# Mutating a minibinder against a CHCHD7 protein

The target was coiled-coil-helix-coiled-coil-helix domain-containing protein 7 from Plakobranchidae, possibly a single domain of it: MADDKQKHRFCDNQHKKSAYEAAMHFKNPCVKEHQMTMQCLDETGYDRAQCDKFYENYRNCKKFWSWITAERKRKGIKPHLPDPDDREAVKQEYIHLMHQT

The starting design was an 80-residue minibinder: NNSSSLSPSTRAVLGEIASYGKEYAETGDEKNFKKKAKKIFKKLEKKGEKKKLKIAKNYAKTALELKKEDPDMFAYVLSQ

This is the structural model for those sequences.
Amino acid sequence: MADDKQKHRFCDNQHKKSAYEAAMHFKNPCVKEHQMTMQCLDETGYDRAQCDKFYENYRNCKKFWSWITAERKRKGIKPHLPDPDDREAVKQEYIHLMHQT
Amino acid sequence: NNSSSLSPSTRAVLGEIASYGKEYAETGDEKNFKKKAKKIFKKLEKKGEKKKLKIAKNYAKTALELKKEDPDMFAYVLSQ
């Protein structure tokens, strides 16, 4: 990735954290759900039982986007996982399709 | 305001456990991870650090569970 050529430049971690977060968002359409789960763990002192709803929501999000990715592959639409800027529109399209028989 | 509510001293304890978790991720040696984490638990218990002890035990348990169930979340938990 282009960001890796900056990797050894500074010890501040601000640039690395920002690049890491951008890479996570690019690869993971469920970044917000993931972050909500991590926030719950941090707030509860890592008491996982109190965070089960957030884990479930994250898993459902991943399942939904796996379905979308598979459908786009079947249709020959690239990229199979939509780029971040396209995801809201594609999500709305597939939510609509999901409600049709 | 960074979404973290844990004290710096608690974070340091979790960081120590996380270093053993990274070793576990590399070697697969769950028993060694548990042994090293238990030493930290005994140290906290001796000092009367009950709140930190509970959090440390929860963190180690969560890491062990995530290793089996969600390797991506496991890696993320160890990086925090």

The site centred on the target's Gly45–Tyr46–Asp47 loop and its flanking helices, with His34, Met38, Leu41 and Asp42 on one side and Arg48, Tyr55, Tyr58 and Lys62 on the other. The binder met it with its N-terminal loop and helices 1, 3 and 4. All structures and binding effects here were computed, not measured. Each trial was compared with the parent sequence, meaning the best design up to that point.

## Trial 1: Leu6Ser

Leu6Ser was predicted to be harmful. In the binder's N-terminal loop, leucine had rested against the target's Asp42 and Tyr46. With serine, the model found no reliable binding arrangement, perhaps because so small a side chain covered too little of that surface. Leu6 stayed.

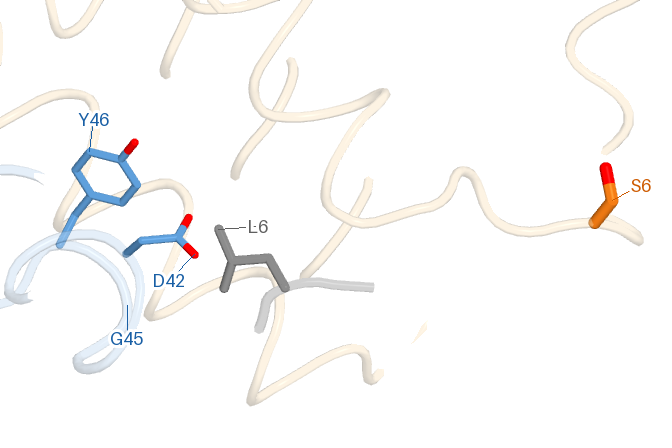
Leu6Ser, overlaid on the parent's pose, near Asp42, Gly45 and Tyr46, with the old side chain gray, the new one orange and target residues blue. Only one of the repeated predictions is pictured each time, with dashes for its possible hydrogen bonds; some don't hold up in repeat predictions, and the text doesn't count them.

## Trial 2: Ser5Lys

Predicted affinity was essentially unchanged by Ser5Lys. This loop serine had only grazed the target's Asp42 and Glu43. Lysine lay against Glu43 but formed no salt bridge, despite the complementary charge, and it was not kept.

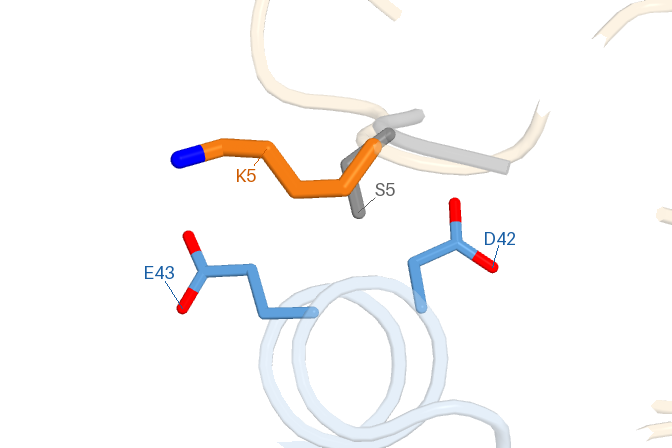
Ser5Lys beside the target's Asp42 and Glu43.

## Trial 3: Arg11Phe and Leu14Ile

With Arg11Phe and Leu14Ile, predicted affinity decreased. From helix 1, Arg11 had formed a salt bridge with the target's Asp42, and Leu14 had packed against Tyr46. Neither replacement held a steady contact: phenylalanine has no charge to offer, and isoleucine branches closer to the backbone, which may have limited its reach. The binder also lost its Asn58 hydrogen bond, its Asp70 salt bridge and one Tyr76 contact. The pair was rejected, with the blame unresolved.

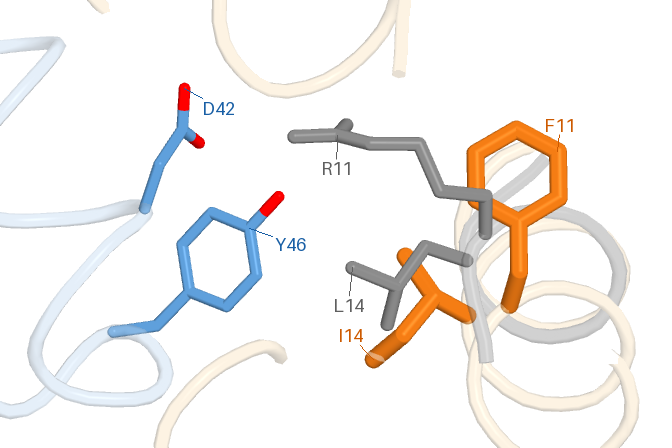
Arg11Phe and Leu14Ile with the target's Asp42 and Tyr46.

## Trial 4: Glu65Gln and Tyr76Asn

Together, Glu65Gln and Tyr76Asn were predicted to be harmless. In helix 3, neutral glutamine reduced a salt bridge with the target's Arg48 to a glancing contact. In helix 4, asparagine gave up tyrosine's packing on Met38, but stayed against His34 and added a hydrogen bond to it. A loss and a gain may have cancelled, or both may have been minor. Neither was kept.

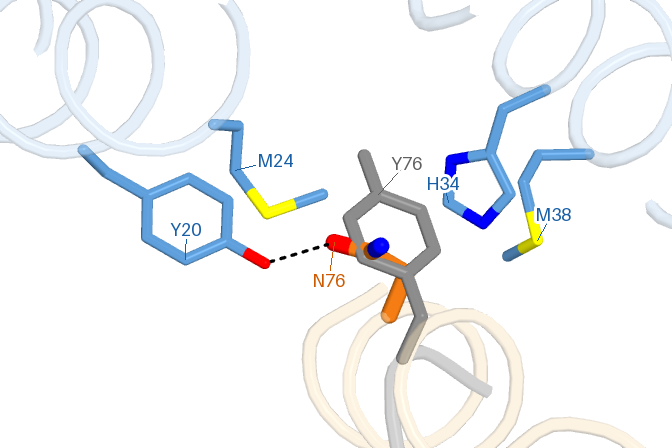
Tyr76Asn among the target's Tyr20, Met24, His34 and Met38.

## Trial 5: Ser5Asn

Ser5Asn left the binder about as likely to bind, by the model. Asparagine, another small polar residue, skimmed the target's Asp42 and Glu43 just as serine had. Farther away, the binder's Tyr76 picked up a contact with the target's Met24, to no evident benefit. The parent sequence stood.

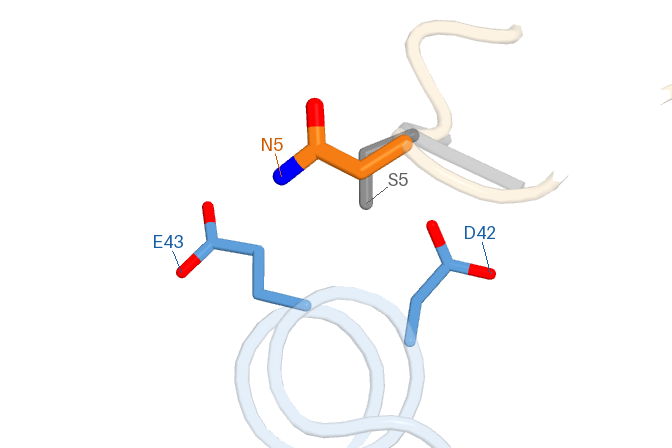
Ser5Asn next to the target's Asp42 and Glu43.

## Trial 6: Leu14His and Glu69Lys

Leu14His with Glu69Lys was expected to reduce affinity sharply. Histidine put a polar ring where helix 1 had packed on the target's Tyr46, and lysine reversed the helix 3 charge that had paired with Arg48. No dependable complex emerged. Poorer packing and charge repulsion were both plausible causes, and both mutations were dropped.

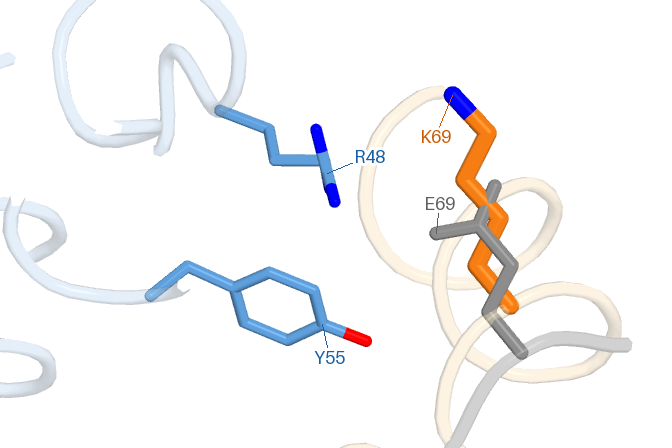
Glu69Lys with the target's Arg48 and Tyr55.

## Trial 7: Tyr59Thr and Leu66Arg

The variant carrying Tyr59Thr and Leu66Arg was far less likely to bind, by the model. Both helix 3 residues had packed on target rings, Tyr59 on Tyr46 and Leu66 on Tyr55. Threonine offered much less surface, while arginine brought positive charge close to the target's Arg48. Either could explain why the model failed to place the binder convincingly. The pair was discarded.

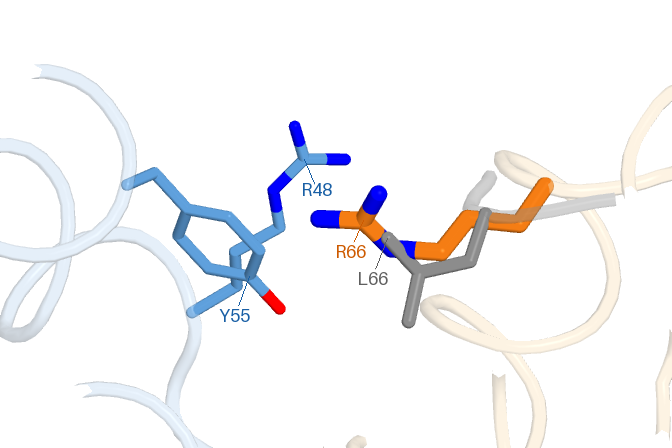
Leu66Arg, overlaid on the parent's pose, near the target's Arg48 and Tyr55.

## Trial 8: Val77Phe

Val77Phe made no real difference to predicted affinity. The larger helix 4 side chain kept valine's contact with the target's Met38 and also reached Tyr46, while the binder's Asp70 gained a hydrogen bond to Tyr58. However, the binder lost the Thr62 hydrogen bond, Leu66's packing and one Met73 contact. The ring apparently traded some contacts for others, and Val77 remained.

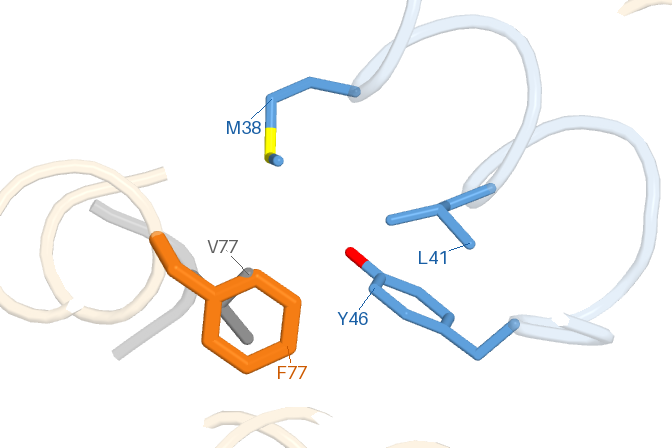
Val77Phe facing the target's Met38, Leu41 and Tyr46.

## Trial 9: Ile55Ser and Thr62Glu

Predicted affinity decreased steeply with Ile55Ser and Thr62Glu. These helix 3 residues had held the target's loop, Ile55 lying against Gly45 and Thr62 hydrogen bonding to the Tyr46 backbone. Serine removed nonpolar bulk, and glutamate put a longer, charged group in place of a compact hydroxyl. The model gave no trustworthy pose to help separate their effects, and neither was retained.

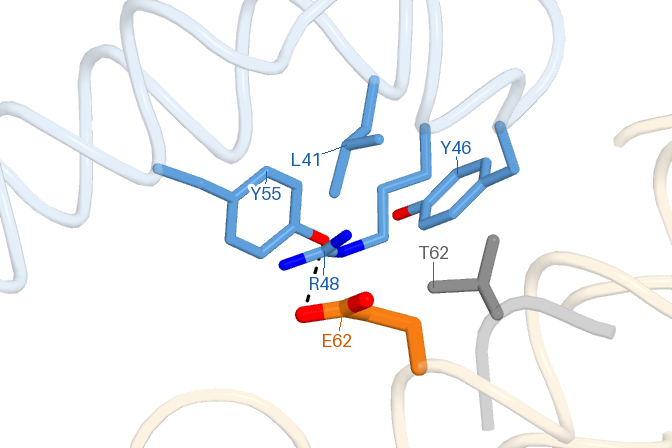
Thr62Glu with the target's Leu41, Tyr46, Arg48 and Tyr55.

## Trial 10: Leu6Thr and Leu66Phe

Leu6Thr with Leu66Phe was expected to enhance affinity. In the N-terminal loop, threonine exchanged leucine's packing for a hydrogen bond to the target's Asp42. In helix 3, phenylalanine kept the contact with Tyr55 and added one with Arg48, a sensible setting for a flat ring that can lie against both aromatic and guanidinium groups.

The binder's Asp70 also began packing on and hydrogen bonding to Tyr55, although Met73 lost the target's Thr37 and Met38. This trial alone could not divide the credit. Both mutations entered the parent sequence.

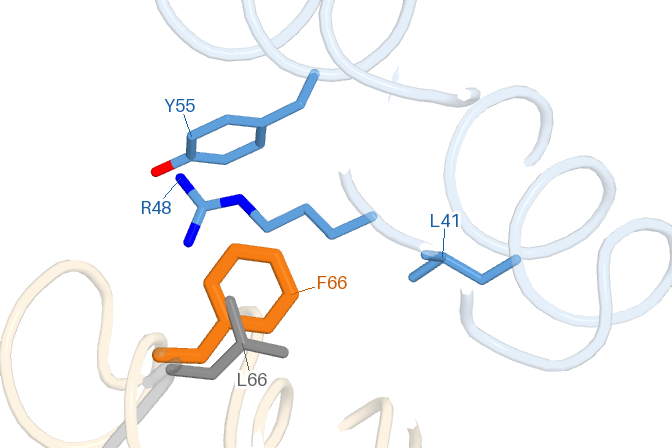
Leu66Phe near the target's Leu41, Arg48 and Tyr55.

## Trial 11: Tyr76Ser

Tyr76Ser was predicted to be helpful. In the current parent sequence, this helix 4 tyrosine had leaned on the target's Met24 and His34. Serine instead hydrogen bonded to His34 and touched Met38, and the binder's neighbouring Val77 gained packing on Tyr46. Removing the bulky ring may have let the helix settle more favorably. Asparagine had made a similar hydrogen bond in trial 4 without a net gain, though alongside another mutation. Ser76 was carried forward.

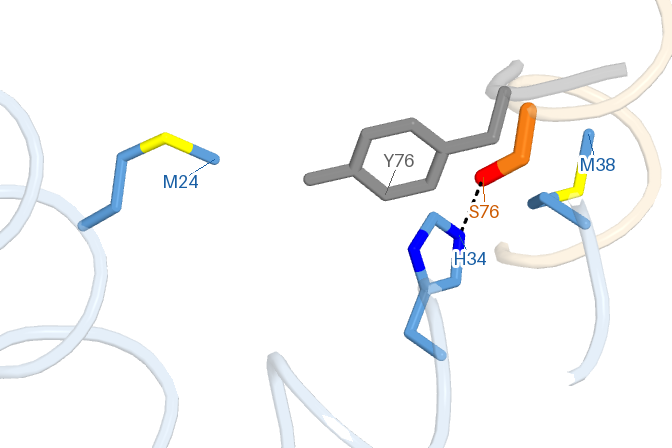
Tyr76Ser with the target's Met24, His34 and Met38.

## Trial 12: Gln80Val

Predicted affinity held steady with Gln80Val. Whether polar or hydrophobic, the binder's C-terminal residue only brushed the target's Tyr46, probably because it lay at the fringe of the site. Val77 lost its packing on that ring without an obvious cost. Gln80 stayed.

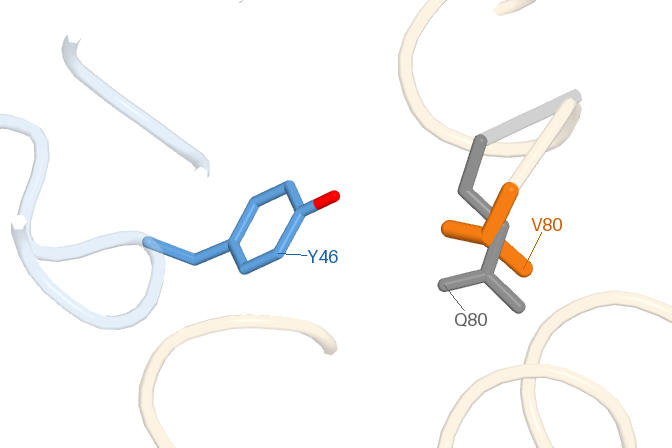
Gln80Val near the target's Tyr46, with the parent overlaid on the new pose.

## Trial 13: Ser5Lys and Val77Ile

The combination of Ser5Lys and Val77Ile was predicted to be harmless. Ser5 had by now acquired a hydrogen bond to the target's Asp42 backbone, whereas lysine made no lasting contact. In helix 4, isoleucine packed on Met38 and Leu41 instead of Tyr46, and the binder's Met73 regained Thr37 and Met38. The redistributed packing brought no net advantage, so the pair was left out.

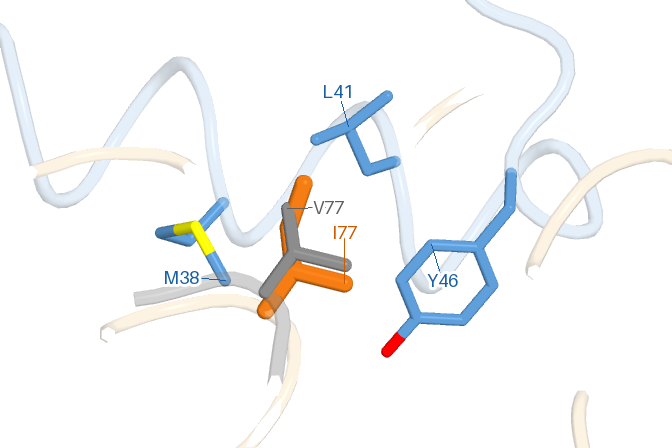
Val77Ile among the target's Met38, Leu41 and Tyr46.

## Trial 14: Thr6Leu

Reverting with Thr6Leu left predicted affinity much the same. The hydrogen bond to the target's Asp42 disappeared, and leucine only lightly touched Asp42, Gly45 and Tyr46. This suggested that Phe66 had supplied most of the gain in trial 10, although Ser76 had since changed the background. Thr6 was retained.

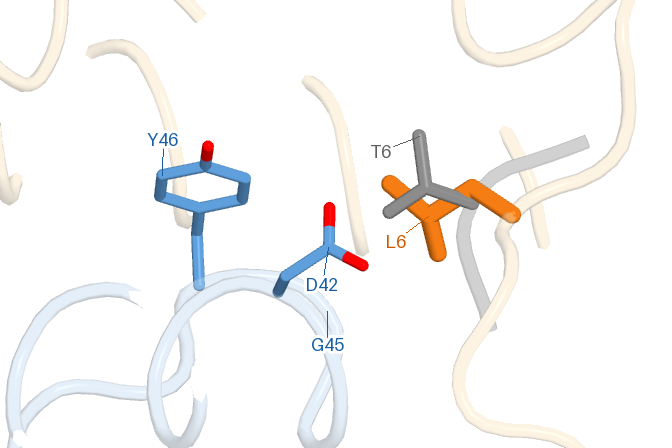
Thr6Leu beside the target's Asp42, Gly45 and Tyr46.

## Trial 15: Ser5Lys

Tried alone on the updated parent sequence, Ser5Lys was expected neither to enhance nor to reduce affinity. Serine's hydrogen bond to the target's Asp42 backbone gave way to one from lysine's own backbone to Asp42. Such a bond needs no particular side chain, which fitted this loop position's tolerance. Ser5 was left in place.

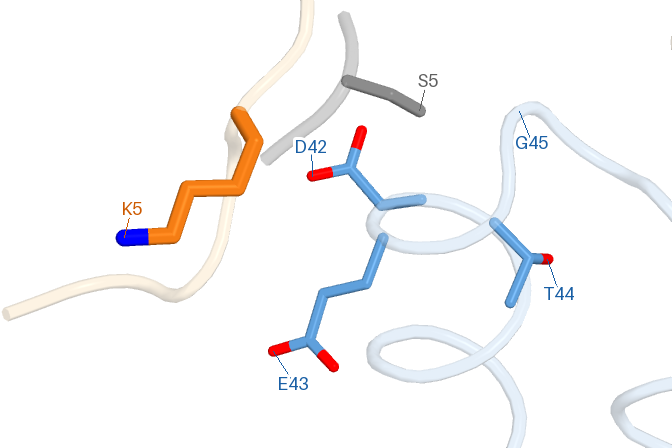
Ser5Lys along the target's Asp42, Glu43, Thr44 and Gly45.

## Trial 16: Ser3Lys

With Ser3Lys, the binder was no more or less likely to bind, by the model. Serine, near the N-terminus, had made no steady target contact, and lysine just reached Glu43. An exposed, probably mobile charge seemed to add little, and it was not adopted.

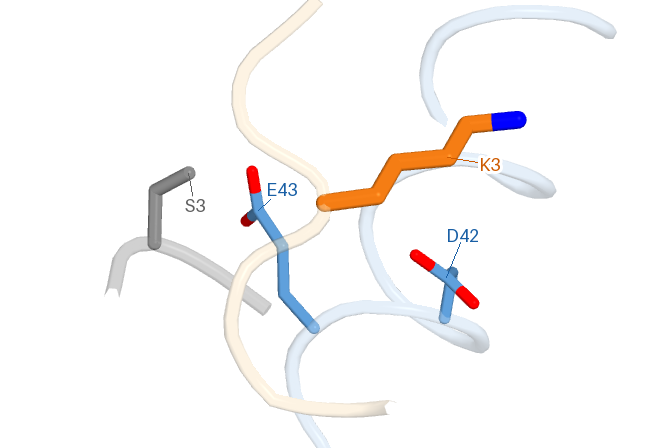
Ser3Lys near the target's Asp42 and Glu43, with the parent overlaid on the new pose.

## Trial 17: Thr62Trp

Thr62Trp was predicted to be very harmful. Tryptophan replaced the helix 3 hydrogen bond to the target's Tyr46 backbone with packing on Met38, Leu41 and Tyr46, and the binder shifted position. Its Met73 gained contact with His34, but Ser76 lost its hydrogen bond and Val77 its packing. The indole was probably too large for this spot, consistent with the poor result when the longer glutamate was part of trial 9. Thr62 stayed.

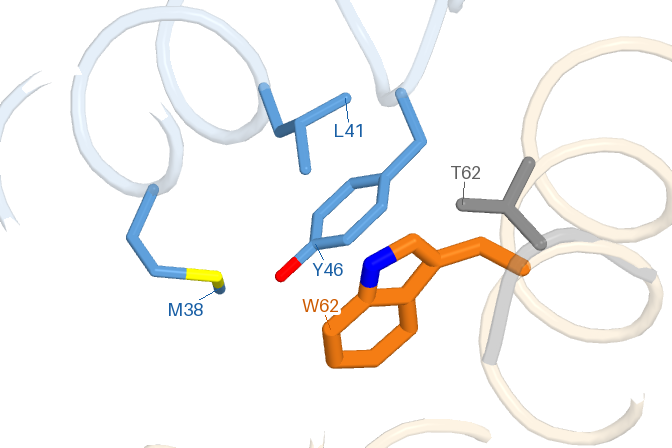
Thr62Trp with the target's Met38, Leu41 and Tyr46, the parent overlaid on the new pose.

## Trial 18: Glu69Gln and Ser76Asn

Glu69Gln and Ser76Asn together decreased predicted affinity. In helix 3, glutamine turned the salt bridge with the target's Arg48 into a hydrogen bond. In helix 4, asparagine preserved serine's contacts with His34 and Met38. The binder's Asp72 also lost a salt bridge with the target's Lys62. Weaker charge pairing was a plausible cause, but asparagine's extra bulk could not be excluded. Neither mutation was kept.

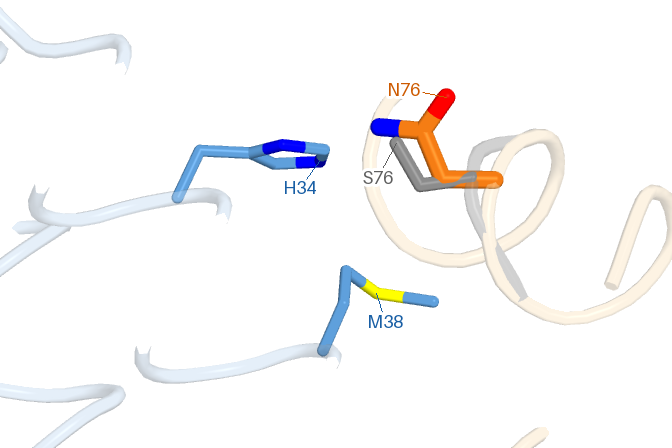
Ser76Asn against the target's His34 and Met38.

## What the predictions favor at this site

The best design carried Leu6Thr, Leu66Phe and Tyr76Ser: NNSSSTSPSTRAVLGEIASYGKEYAETGDEKNFKKKAKKIFKKLEKKGEKKKLKIAKNYAKTALEFKKEDPDMFASVLSQ

By the model, it was far more likely to bind than the starting design, and its interface was predicted with confidence.

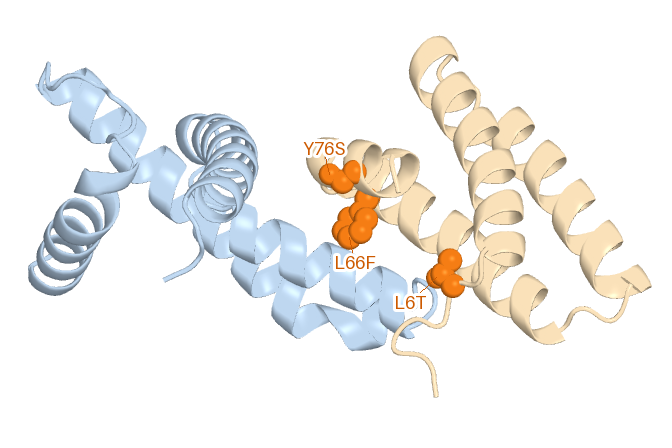
The final complex, with the target pale blue, the binder pale orange and side chains that differ from the start as orange spheres.

The predictions favored a close fit around the target's loop: nonpolar or aromatic packing from binder residues Leu14, Ile55 and Tyr59, and hydrogen bonds to the loop's backbone from Asn58 and a compact Thr62. They also favored an aromatic residue at binder position 66, against the target's Arg48 and Tyr55, and a small polar one at 76, facing His34. Binder Met73 added packing on the target's Tyr55 and Tyr58.

Complementary charges completed the modelled interface, with binder Arg11 meeting Asp42, Glu65 and Glu69 meeting Arg48, and Asp70 and Asp72 meeting Lys62. Binder positions 3, 5 and 80 tolerated the changes tried, 77 accepted larger hydrophobic residues, and 6 accepted leucine or threonine.

The clearest things to avoid were tryptophan at binder position 62 and, at least in the starting design, serine at 6. On the weaker evidence of paired mutations, the predictions also argued against removing the charges at 11 and 69, putting positive residues near the target's Arg48, or thinning the packing around its Gly45 and Tyr46.